# Fitting a nanobody to the helical face of an OmpA-like domain

An arginine stands out from a helix of the target, an OmpA-like domain-containing protein from Cytophagales, placing a positive charge among largely hydrophobic neighbours. A nanobody is modelled across this face. The structures here are computed, and every verdict rests on a predicted interface score rather than a measured affinity.

Target sequence: MRSIILIYFVFVSGSSIAQEPKEILRSIYFGGGSYSIDSDQKENLKELVLSIPNLEFYDIKITSHTDNIGGRAFNEYLSRMRSASVIRQLILSNVPQEAIRYKDFAFDAPVFDNNTNEGRMRNRRVDILFTPIPL

Starting nanobody: ELQLVESGGGLVQAGGSLTVSCAASGSISNAAFMGWSRQAPGKERELVAEIAQDGRTYYADTVKGRFTISRDNAKNTLYLQMNSLKPEDTAMYYCAALVLYSSGGYFPMYWGQGTQVTVSG

Here is the predicted structure of the unmutated complex.
């Protein structure tokens, strides 16, 4: 079992510094039919991972989504490949693979309205949730 | 689970060519990504080439135009053809596969034990 250490980089009386690690959410967006992560989002994800102190004390949950364009089999494949692409980027950024869990939703759990172009664009996504592990 | 065994490494003169192979113990048809990484003495492991389930490829800038990755799903084998080899290509070459199972919420990344490529001159 990993030990949980709540680290304040500065231990200060009162509440001047955030006292507990908190959930961090990062979303990665994709083009239609694509599981490629563009270079800006790769760099931003790497920077985020490097900025999290004591990353070994986090669980990382990945949920992948598609818009509603295309059939079920295609979108199940696409969702899985989006998950794989993000997992790959996390591993390349030295995230322990044992900390990562994933679930592929295809179009079954849309976050945004699939009846609008903007909503479909936003559903082409992977959400990465970093959650501190309690003792 | 899936076992990966590299072969085909060896000593080769600068400017020469070499193909390394990675034989898998089971089906690779559902591997989302397969790839080659390398590690030279005293250096960090680096991704060299990668191929997705649908055949799309990626190459590190240091090997573009010289290396070619391919996979043969019928033979459960991944290949790396290395041309115009340089002394800087000397490293242990590792095969890897990222396989996502539909029944699981975990991510198995499998690695081989590596094959040594040494480029002299």
């Amino acid at each position: 079992m990993r030990s949980i250490i709540l680290i304040y980089f500065v231990f200060v009386s009162g509440s001047s510094i955030a006292q507990e690690p908190k959930e961090i959410l990062r979303s990665i967006y994709f083009g239609g039919g694509s599981y490629s992560i563009d270079s800006d989002q790769k760099e931003n994800l790497k920077e985020l991972v490097l900025s999290i102190p004591n990353l070994e004390f986090y669980d990382i949950k990945i949920t992948s989504h598609t818009d509603n364009i295309g059939g079920r089999a295609f979108n199940e494949y696409l969702s899985r490949m989006r998950s794989a692409s993000v997992i790959r980027q996390l591993i390349l950024s030295n995230v322990p693979q044992e900390a990562i869990r994933y679930k592929d939703f295809a179009f079954d759990a849309p976050v945004f309205d699939n009846n609008t172009n903007e909503g479909r664009m936003r559903n082409r996504r992977v959400d990465i949730l970093f959650t501190p592990i309690p003792l | 689970e899936l076992q990966l065994v590299e072969s085909g490494g060896g000593l080769v003169q600068a400017g020469g060519s070499l193909t390394v192979s990675c034989a898998a113990s089971g089906s690779i048809s559902n591997a989302a990504f397969m790839g080659w990484s390398r590690q030279a003495p005293g250096k960090e492991r680096e991704l060299v080439a990668e191929i997705a389930q649908d055949g799309r490829t990626y190459y590190a800038d240091t090997v573009k135009g010289r290396f070619t990755i391919s996979r043969d799903n019928a033979k459960n084998t991944l290949y790396l053809q290395m041309n115009s080899l340089k002394p800087e290509d000397t490293a242990m070459y590792y095969c890897a596969a990222l396989v996502l199972y539909s029944s699981g919420g975990y991510f198995p990344m499998y690695w081989g034990q590596g094959t040594q490529v040494t480029v002299s001159g």

Numbering runs sequentially along each chain, without an antibody scheme. At the start, the binder's Glu50 forms a salt bridge with that arginine, Arg88. CDR1 and CDR2 cover the target's Tyr35, Tyr77 and Met81, while CDR3 reaches across Ala84 and Ile87 to the strand carrying Tyr102. Each mutant is made from, and compared with, the incumbent, the best design so far.

## 1. E50L/F107Y

What happens when E50L/F107Y removes a charge from CDR2 and adds a hydroxyl to CDR3? The mutant is far less likely to bind, by the model. Glu50 pairs with the target's Arg88, and Phe107 lies against its Ile87, Gln97, Ile100 and Tyr102. Leucine cannot make a salt bridge, a plausible cost, but the mutant has no reliable pose and either edit could be responsible.

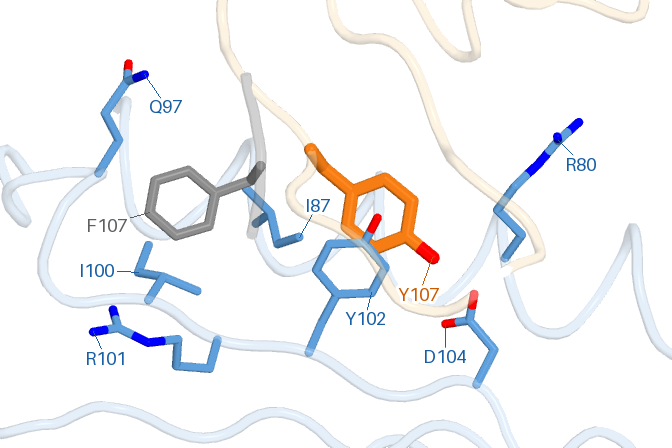
F107Y is laid onto the earlier pose near Ile87, Gln97, Ile100 and Tyr102, with the old side chain gray, the new one orange and target residues blue. Here and below, any dashes link polar atoms that lie close in one sampled model; a bond that most other predictions lack is treated as absent in the text.

## 2. F33R

How does CDR1 respond to F33R? The modelled interaction gets much weaker. Phe33 rests on the target's Tyr35, Met81, Ala84 and Ser85, whereas the arginine mutant cannot be placed with confidence. A positive charge probably suits neither this mostly nonpolar patch nor the target's nearby Arg88.

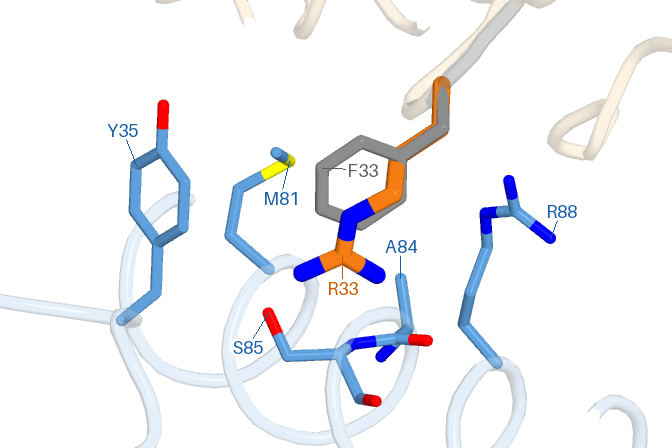
F33R is overlaid on the earlier pose beside target Tyr35, Met81, Ala84 and Arg88.

## 3. Q53I

Does Q53I, a hydrophobic replacement in CDR2, help or hurt? It is expected to hurt badly. Gln53 lies against the target's Tyr77; isoleucine keeps that contact and adds Met81, while the binder's Leu98 loses touch with target Ile87. The added packing does not pay, perhaps because this position needs a polar side chain.

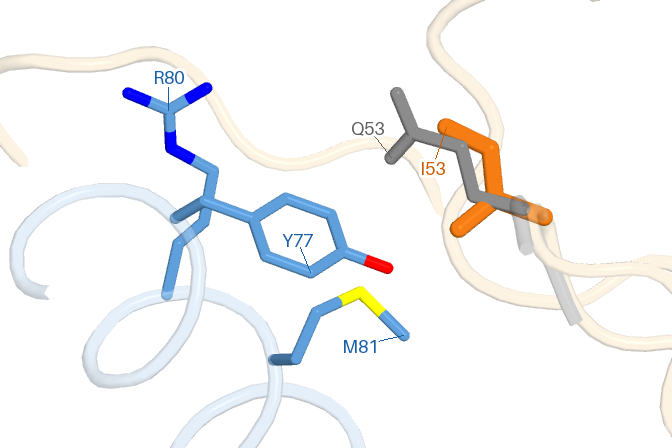
Q53I is shown with target Tyr77, Arg80 and Met81.

## 4. F33I/Q53E

What about F33I/Q53E, a branched side chain together with an acid? This mutant is far inferior by the score. Glu53 stays on the target's Tyr77 and gains a salt bridge to Arg80, but Ile33 retains only Ala84 from the patch that phenylalanine covers. Lost packing may outweigh the new charge pair, though the edits are not separated.

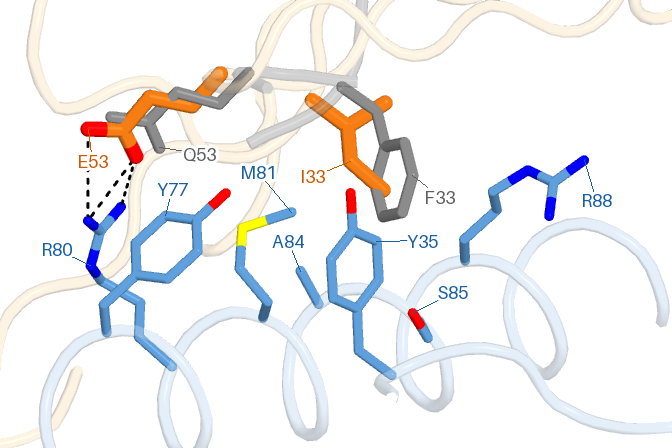
F33I/Q53E appears among target Tyr35, Tyr77, Arg80, Met81 and Ala84.

## 5. Q53Y

How does an aromatic ring fare in CDR2, with Q53Y? Binding becomes much less likely, by the model. The glutamine's contact with target Tyr77 gives way to an uncertain pose. A rigid ring may fit poorly where a slender amide sits.

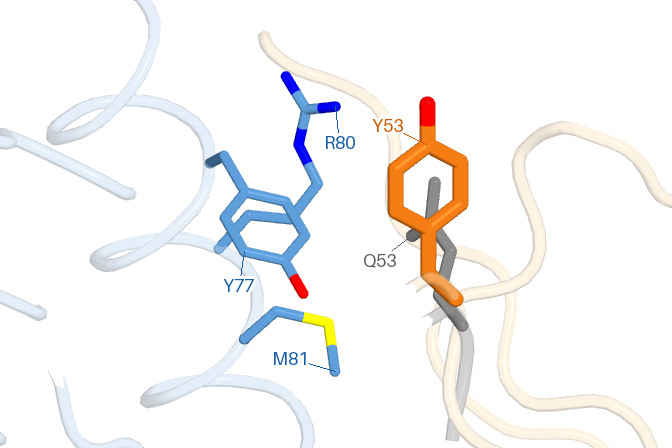
Q53Y is drawn beside target Tyr77, Arg80 and Met81.

## 6. M109L

What comes of exchanging hydrophobic residues in CDR3, with M109L? The modelled interaction is essentially unchanged. Met109 rests on the target's Ile91, while leucine only grazes Ile91 and Gln97, suggesting some slack here. The starting design remains the incumbent.

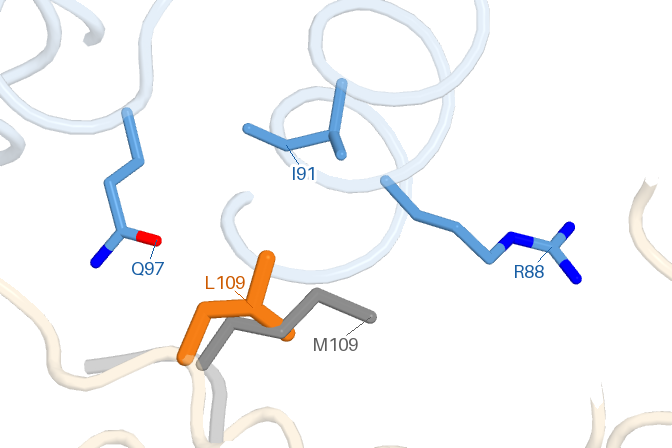
M109L is shown near target Arg88, Ile91 and Gln97.

## 7. G105S/Y106R

What does G105S/Y106R do in the middle of CDR3? It is expected to help, and both edits are carried forward. Gly105 makes a backbone hydrogen bond with the target's Tyr102, and Tyr106 brushes its Ile100 and Tyr102, yet neither replacement holds a lasting contact. The binder's Pro108 gains target Gln97, while its Leu98 and Phe107 leave target Ile87 and Phe107 also leaves Tyr102. The loop seems to rearrange, but these contacts do not explain the gain.

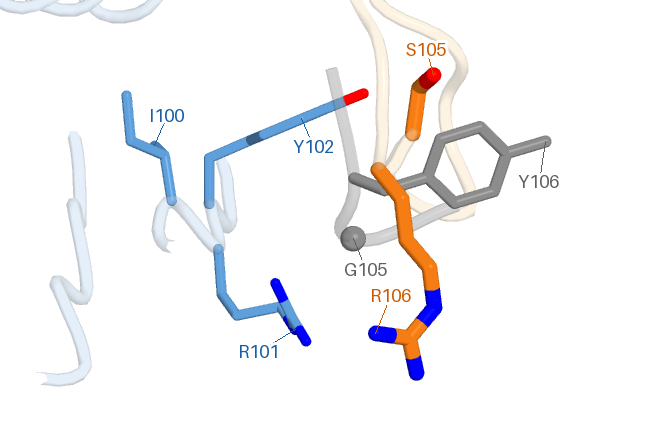
G105S/Y106R is shown with target Ile100, Arg101 and Tyr102.

## 8. Q53Y/S105W

How does the new incumbent take the aromatic pair Q53Y/S105W? Its modelled interaction weakens sharply, and no dependable pose emerges. In the incumbent, Gln53 touches the target's Tyr77 and hydrogen-bonds to its Arg80, while Ser105 has no regular partner. Q53Y alone was already damaging, so tryptophan's share is unknown.

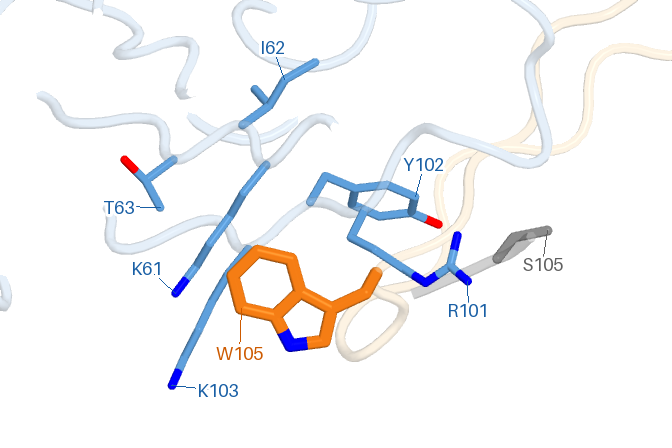
S105W is laid onto the earlier pose near target Arg101, Tyr102 and Lys103.

## 9. S103A

What follows when S103A removes a hydroxyl from CDR3? The mutant is about as likely to bind, by the model, and the incumbent stays. Neither residue contacts the target steadily. The binder's Ser105 and Arg106 pick up contacts around target Glu98, Arg101 and Tyr102, while its Leu98, Leu100 and Phe107 shed some packing, changes that may cancel.

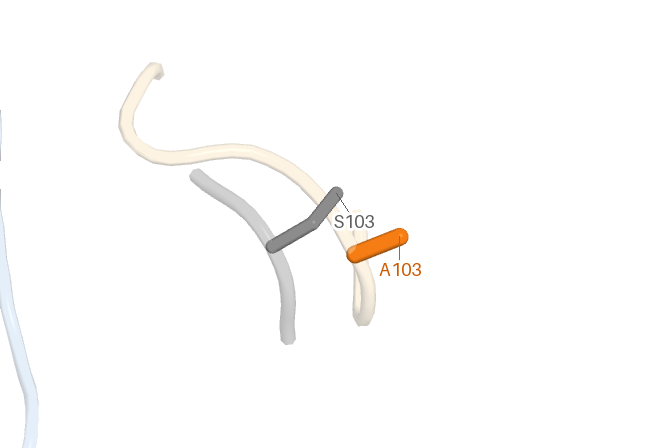
S103A is shown with no target residue close enough to draw.

## 10. E50W/M109Q

Where does E50W/M109Q lead? The mutant is greatly inferior by the score and has no trustworthy placement. Glu50 supplies the salt bridge to target Arg88, and Met109 meets target Ile91 while its backbone bonds to Gln97. As with E50L/F107Y, the missing acid is a reasonable suspect, but again a second edit clouds the cause.

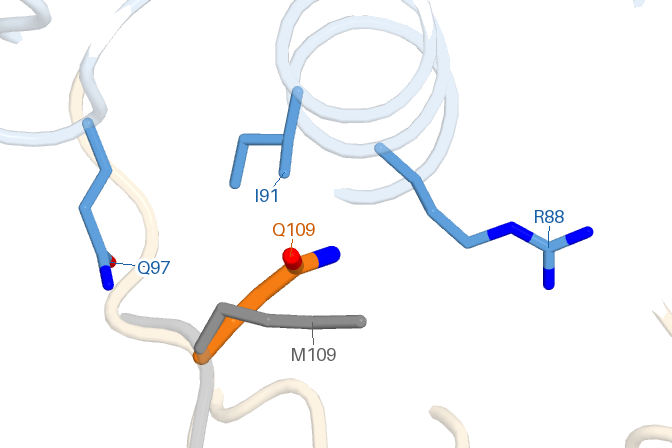
M109Q is overlaid on the earlier pose near target Arg88, Ile91 and Gln97.

## 11. Q53F/D54M

What if Q53F/D54M makes the tip of CDR2 hydrophobic? The pair is expected to hurt severely. Gln53 hydrogen-bonds to the target's Arg80, and Asp54 to its Tyr35 and Tyr77. Both replacements merely lean on Tyr77, which suggests that these tyrosines want polar partners as well as packing.

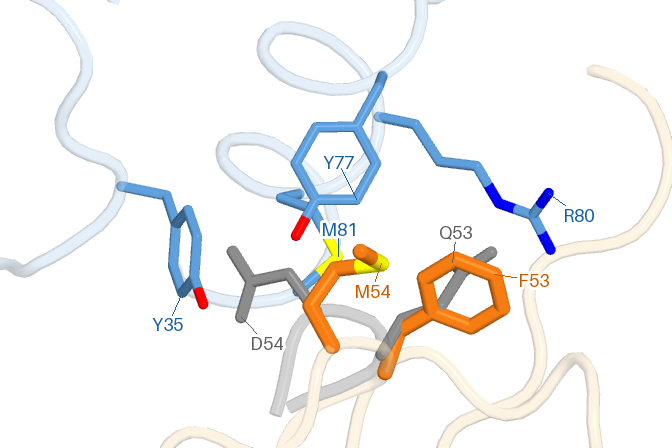
Q53F/D54M is drawn with target Tyr35, Tyr77, Arg80 and Met81.

## 12. D54V/P108W

Which way does D54V/P108W move the design? The modelled interaction gets weaker. Val54 touches the target's Tyr77 but lacks aspartate's hydrogen bonds, and Trp108 only skims target Gln97, where proline sits firmly. New backbone hydrogen bonds from the binder's Leu100 and Gly104 apparently do not compensate.

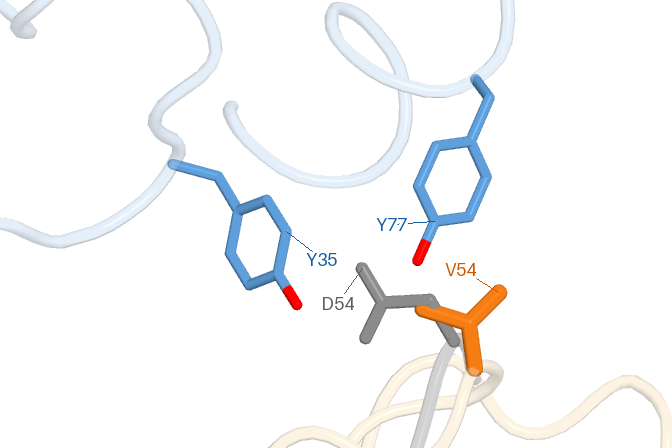
D54V is shown beside target Tyr35 and Tyr77.

## 13. F33I/S105V

How do the branched residues of F33I/S105V fare? By the model, this mutant is far less likely to bind. Ile33 meets the target's Ala84 and Arg88 but gives up Tyr35, Met81 and Ser85. Val105, replacing an unengaged serine, just reaches target Arg101. Isoleucine at position 33 again looks like a poor fit, though it has not been tried alone.

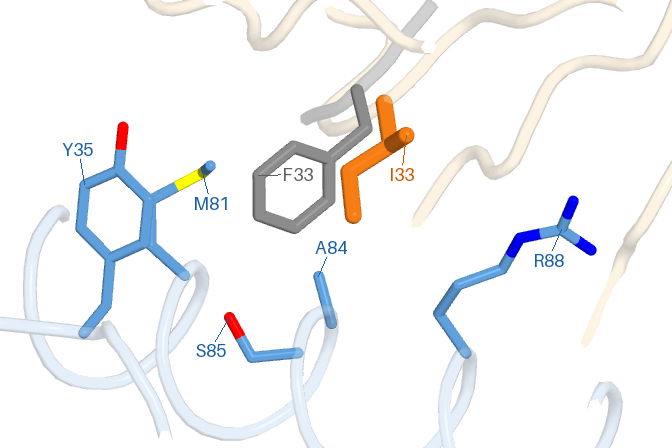
F33I appears with target Tyr35, Met81, Ala84, Ser85 and Arg88.

## 14. L98P/S105F

What does CDR3 make of L98P/S105F? The mutant is much inferior by the score, and its pose is unresolved. The incumbent's Leu98 presses on target Ala84 and Arg88, while its Ser105 has no steady contact. Proline shortens the side chain and restricts the backbone, which could distort the loop's base, although phenylalanine may contribute too.

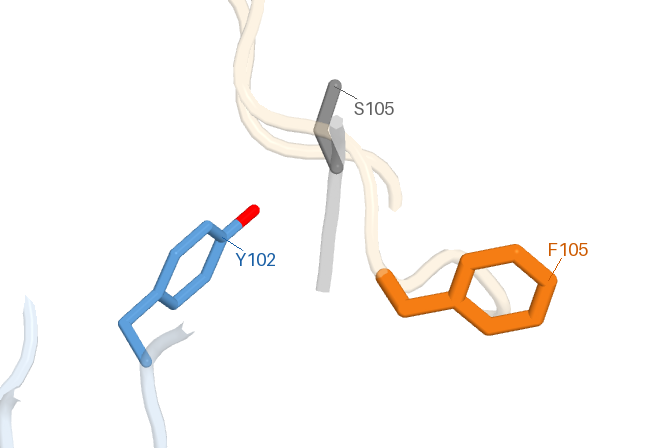
S105F is laid onto the earlier pose beside target Tyr102.

## 15. L100Y/F107E

What results when L100Y/F107E adds a ring at one place and swaps a ring for an acid at another? The modelled interaction becomes far weaker, with no credible pose. Leu100 nestles among the target's Arg80, Ser83, Ala84 and Tyr102, where tyrosine may be too large. Phe107 lies on target Gln97 and Glu98, so an acid there could be repelled.

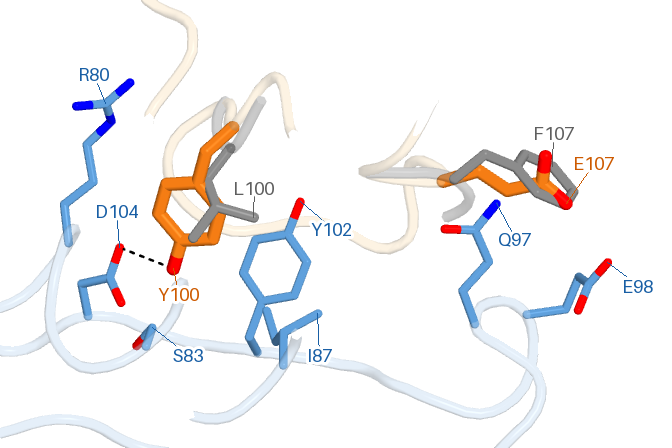
L100Y/F107E is shown with target Arg80, Ser83, Gln97, Glu98 and Tyr102.

## 16. L98Y/M109G

And if L98Y/M109G enlarges one side chain while removing another? This is expected to hurt greatly, and the model cannot settle the mutant on the target. Tyrosine may crowd leucine's place against target Ala84 and Arg88, while glycine cannot replace methionine's packing on target Ile91.

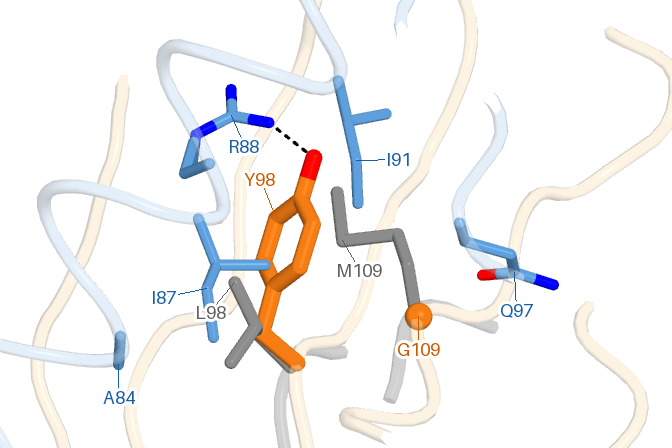
L98Y/M109G is drawn near target Ala84, Ile87, Arg88 and Ile91.

## 17. F33L/A52G

What is the effect of shrinking side chains in CDR1 and CDR2 with F33L/A52G? The mutant is more likely to bind, by the model, and becomes the incumbent. Leu33 keeps the target's Met81 and Ala84 but releases Tyr35 and Ser85. Ala52 rests on target Tyr35, whereas glycine only brushes it and Met81.

Elsewhere, the binder's Glu44 gains a salt bridge to target Lys46, its Leu47 reaches target Leu92, and its Arg56 bonds to the backbone of target Gly33, although its Leu100 leaves target Ser83. Together, the smaller residues may let the nanobody settle differently and engage its framework. Leucine also holds Met81, which both isoleucine mutants at position 33 lose.

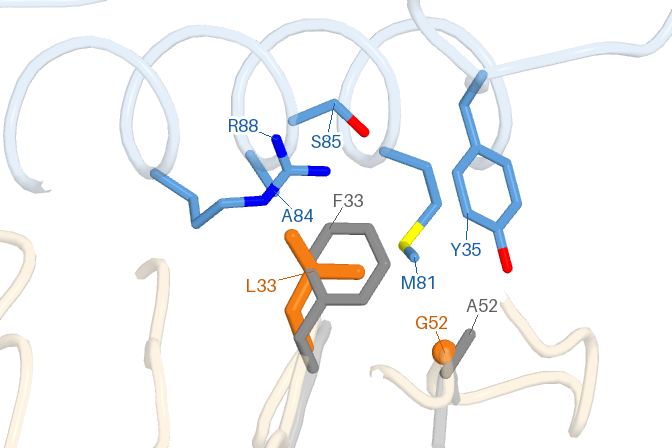
F33L/A52G is shown with target Tyr35, Met81, Ala84 and Ser85.

## 18. P108G

How does P108G, trading a rigid CDR3 residue for a flexible one, turn out? It is superior by the score and is kept. Proline in this incumbent only grazes the target's Gln97, as does glycine, and the binder's Gly104 loses a backbone hydrogen bond with target Tyr102. The contacts do not account for the improvement; relief of loop strain is one possibility.

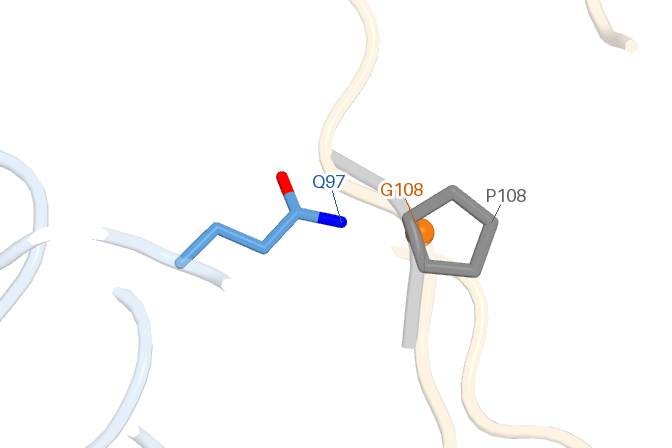
P108G is drawn beside target Gln97.

## What the target wants

The best design carries F33L/A52G/G105S/Y106R/P108G. By the model it is far more likely to bind than the start, and its interface is predicted with confidence.

Final sequence: ELQLVESGGGLVQAGGSLTVSCAASGSISNAALMGWSRQAPGKERELVAEIGQDGRTYYADTVKGRFTISRDNAKNTLYLQMNSLKPEDTAMYYCAALVLYSSGSRFGMYWGQGTQVTVSG

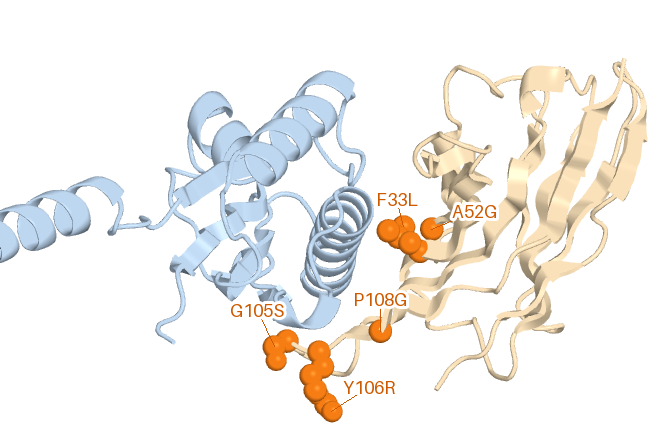
The final complex shows the target in pale blue and the binder in pale orange, with side chains that differ from the start as orange spheres.

The predictions favor hydrophobic cover along the target's helix from Met81 to Leu92, supplied by the binder's Leu33, Leu47, Leu98, Leu100, Phe107 and Met109. Position 33 does best with a nonpolar side chain that reaches target Met81, especially leucine accompanied by Gly52, and position 109 accepts methionine or leucine.

They also favor specific polar partners in CDR2: Glu50 for the target's Arg88, Gln53 for its Arg80, and Asp54 for its Tyr35 and Tyr77. In CDR3 they prefer Ser105 with Arg106, and glycine at 108, perhaps for reasons of loop shape.

Single edits argue against arginine at binder position 33 and isoleucine or tyrosine at 53. With less certainty about the cause, paired edits argue against isoleucine at 33, removing the acids at 50 and 54, proline or tyrosine at 98, tyrosine at 100 and an acid at 107. A new contact alone is no assurance of stronger predicted binding on this surface.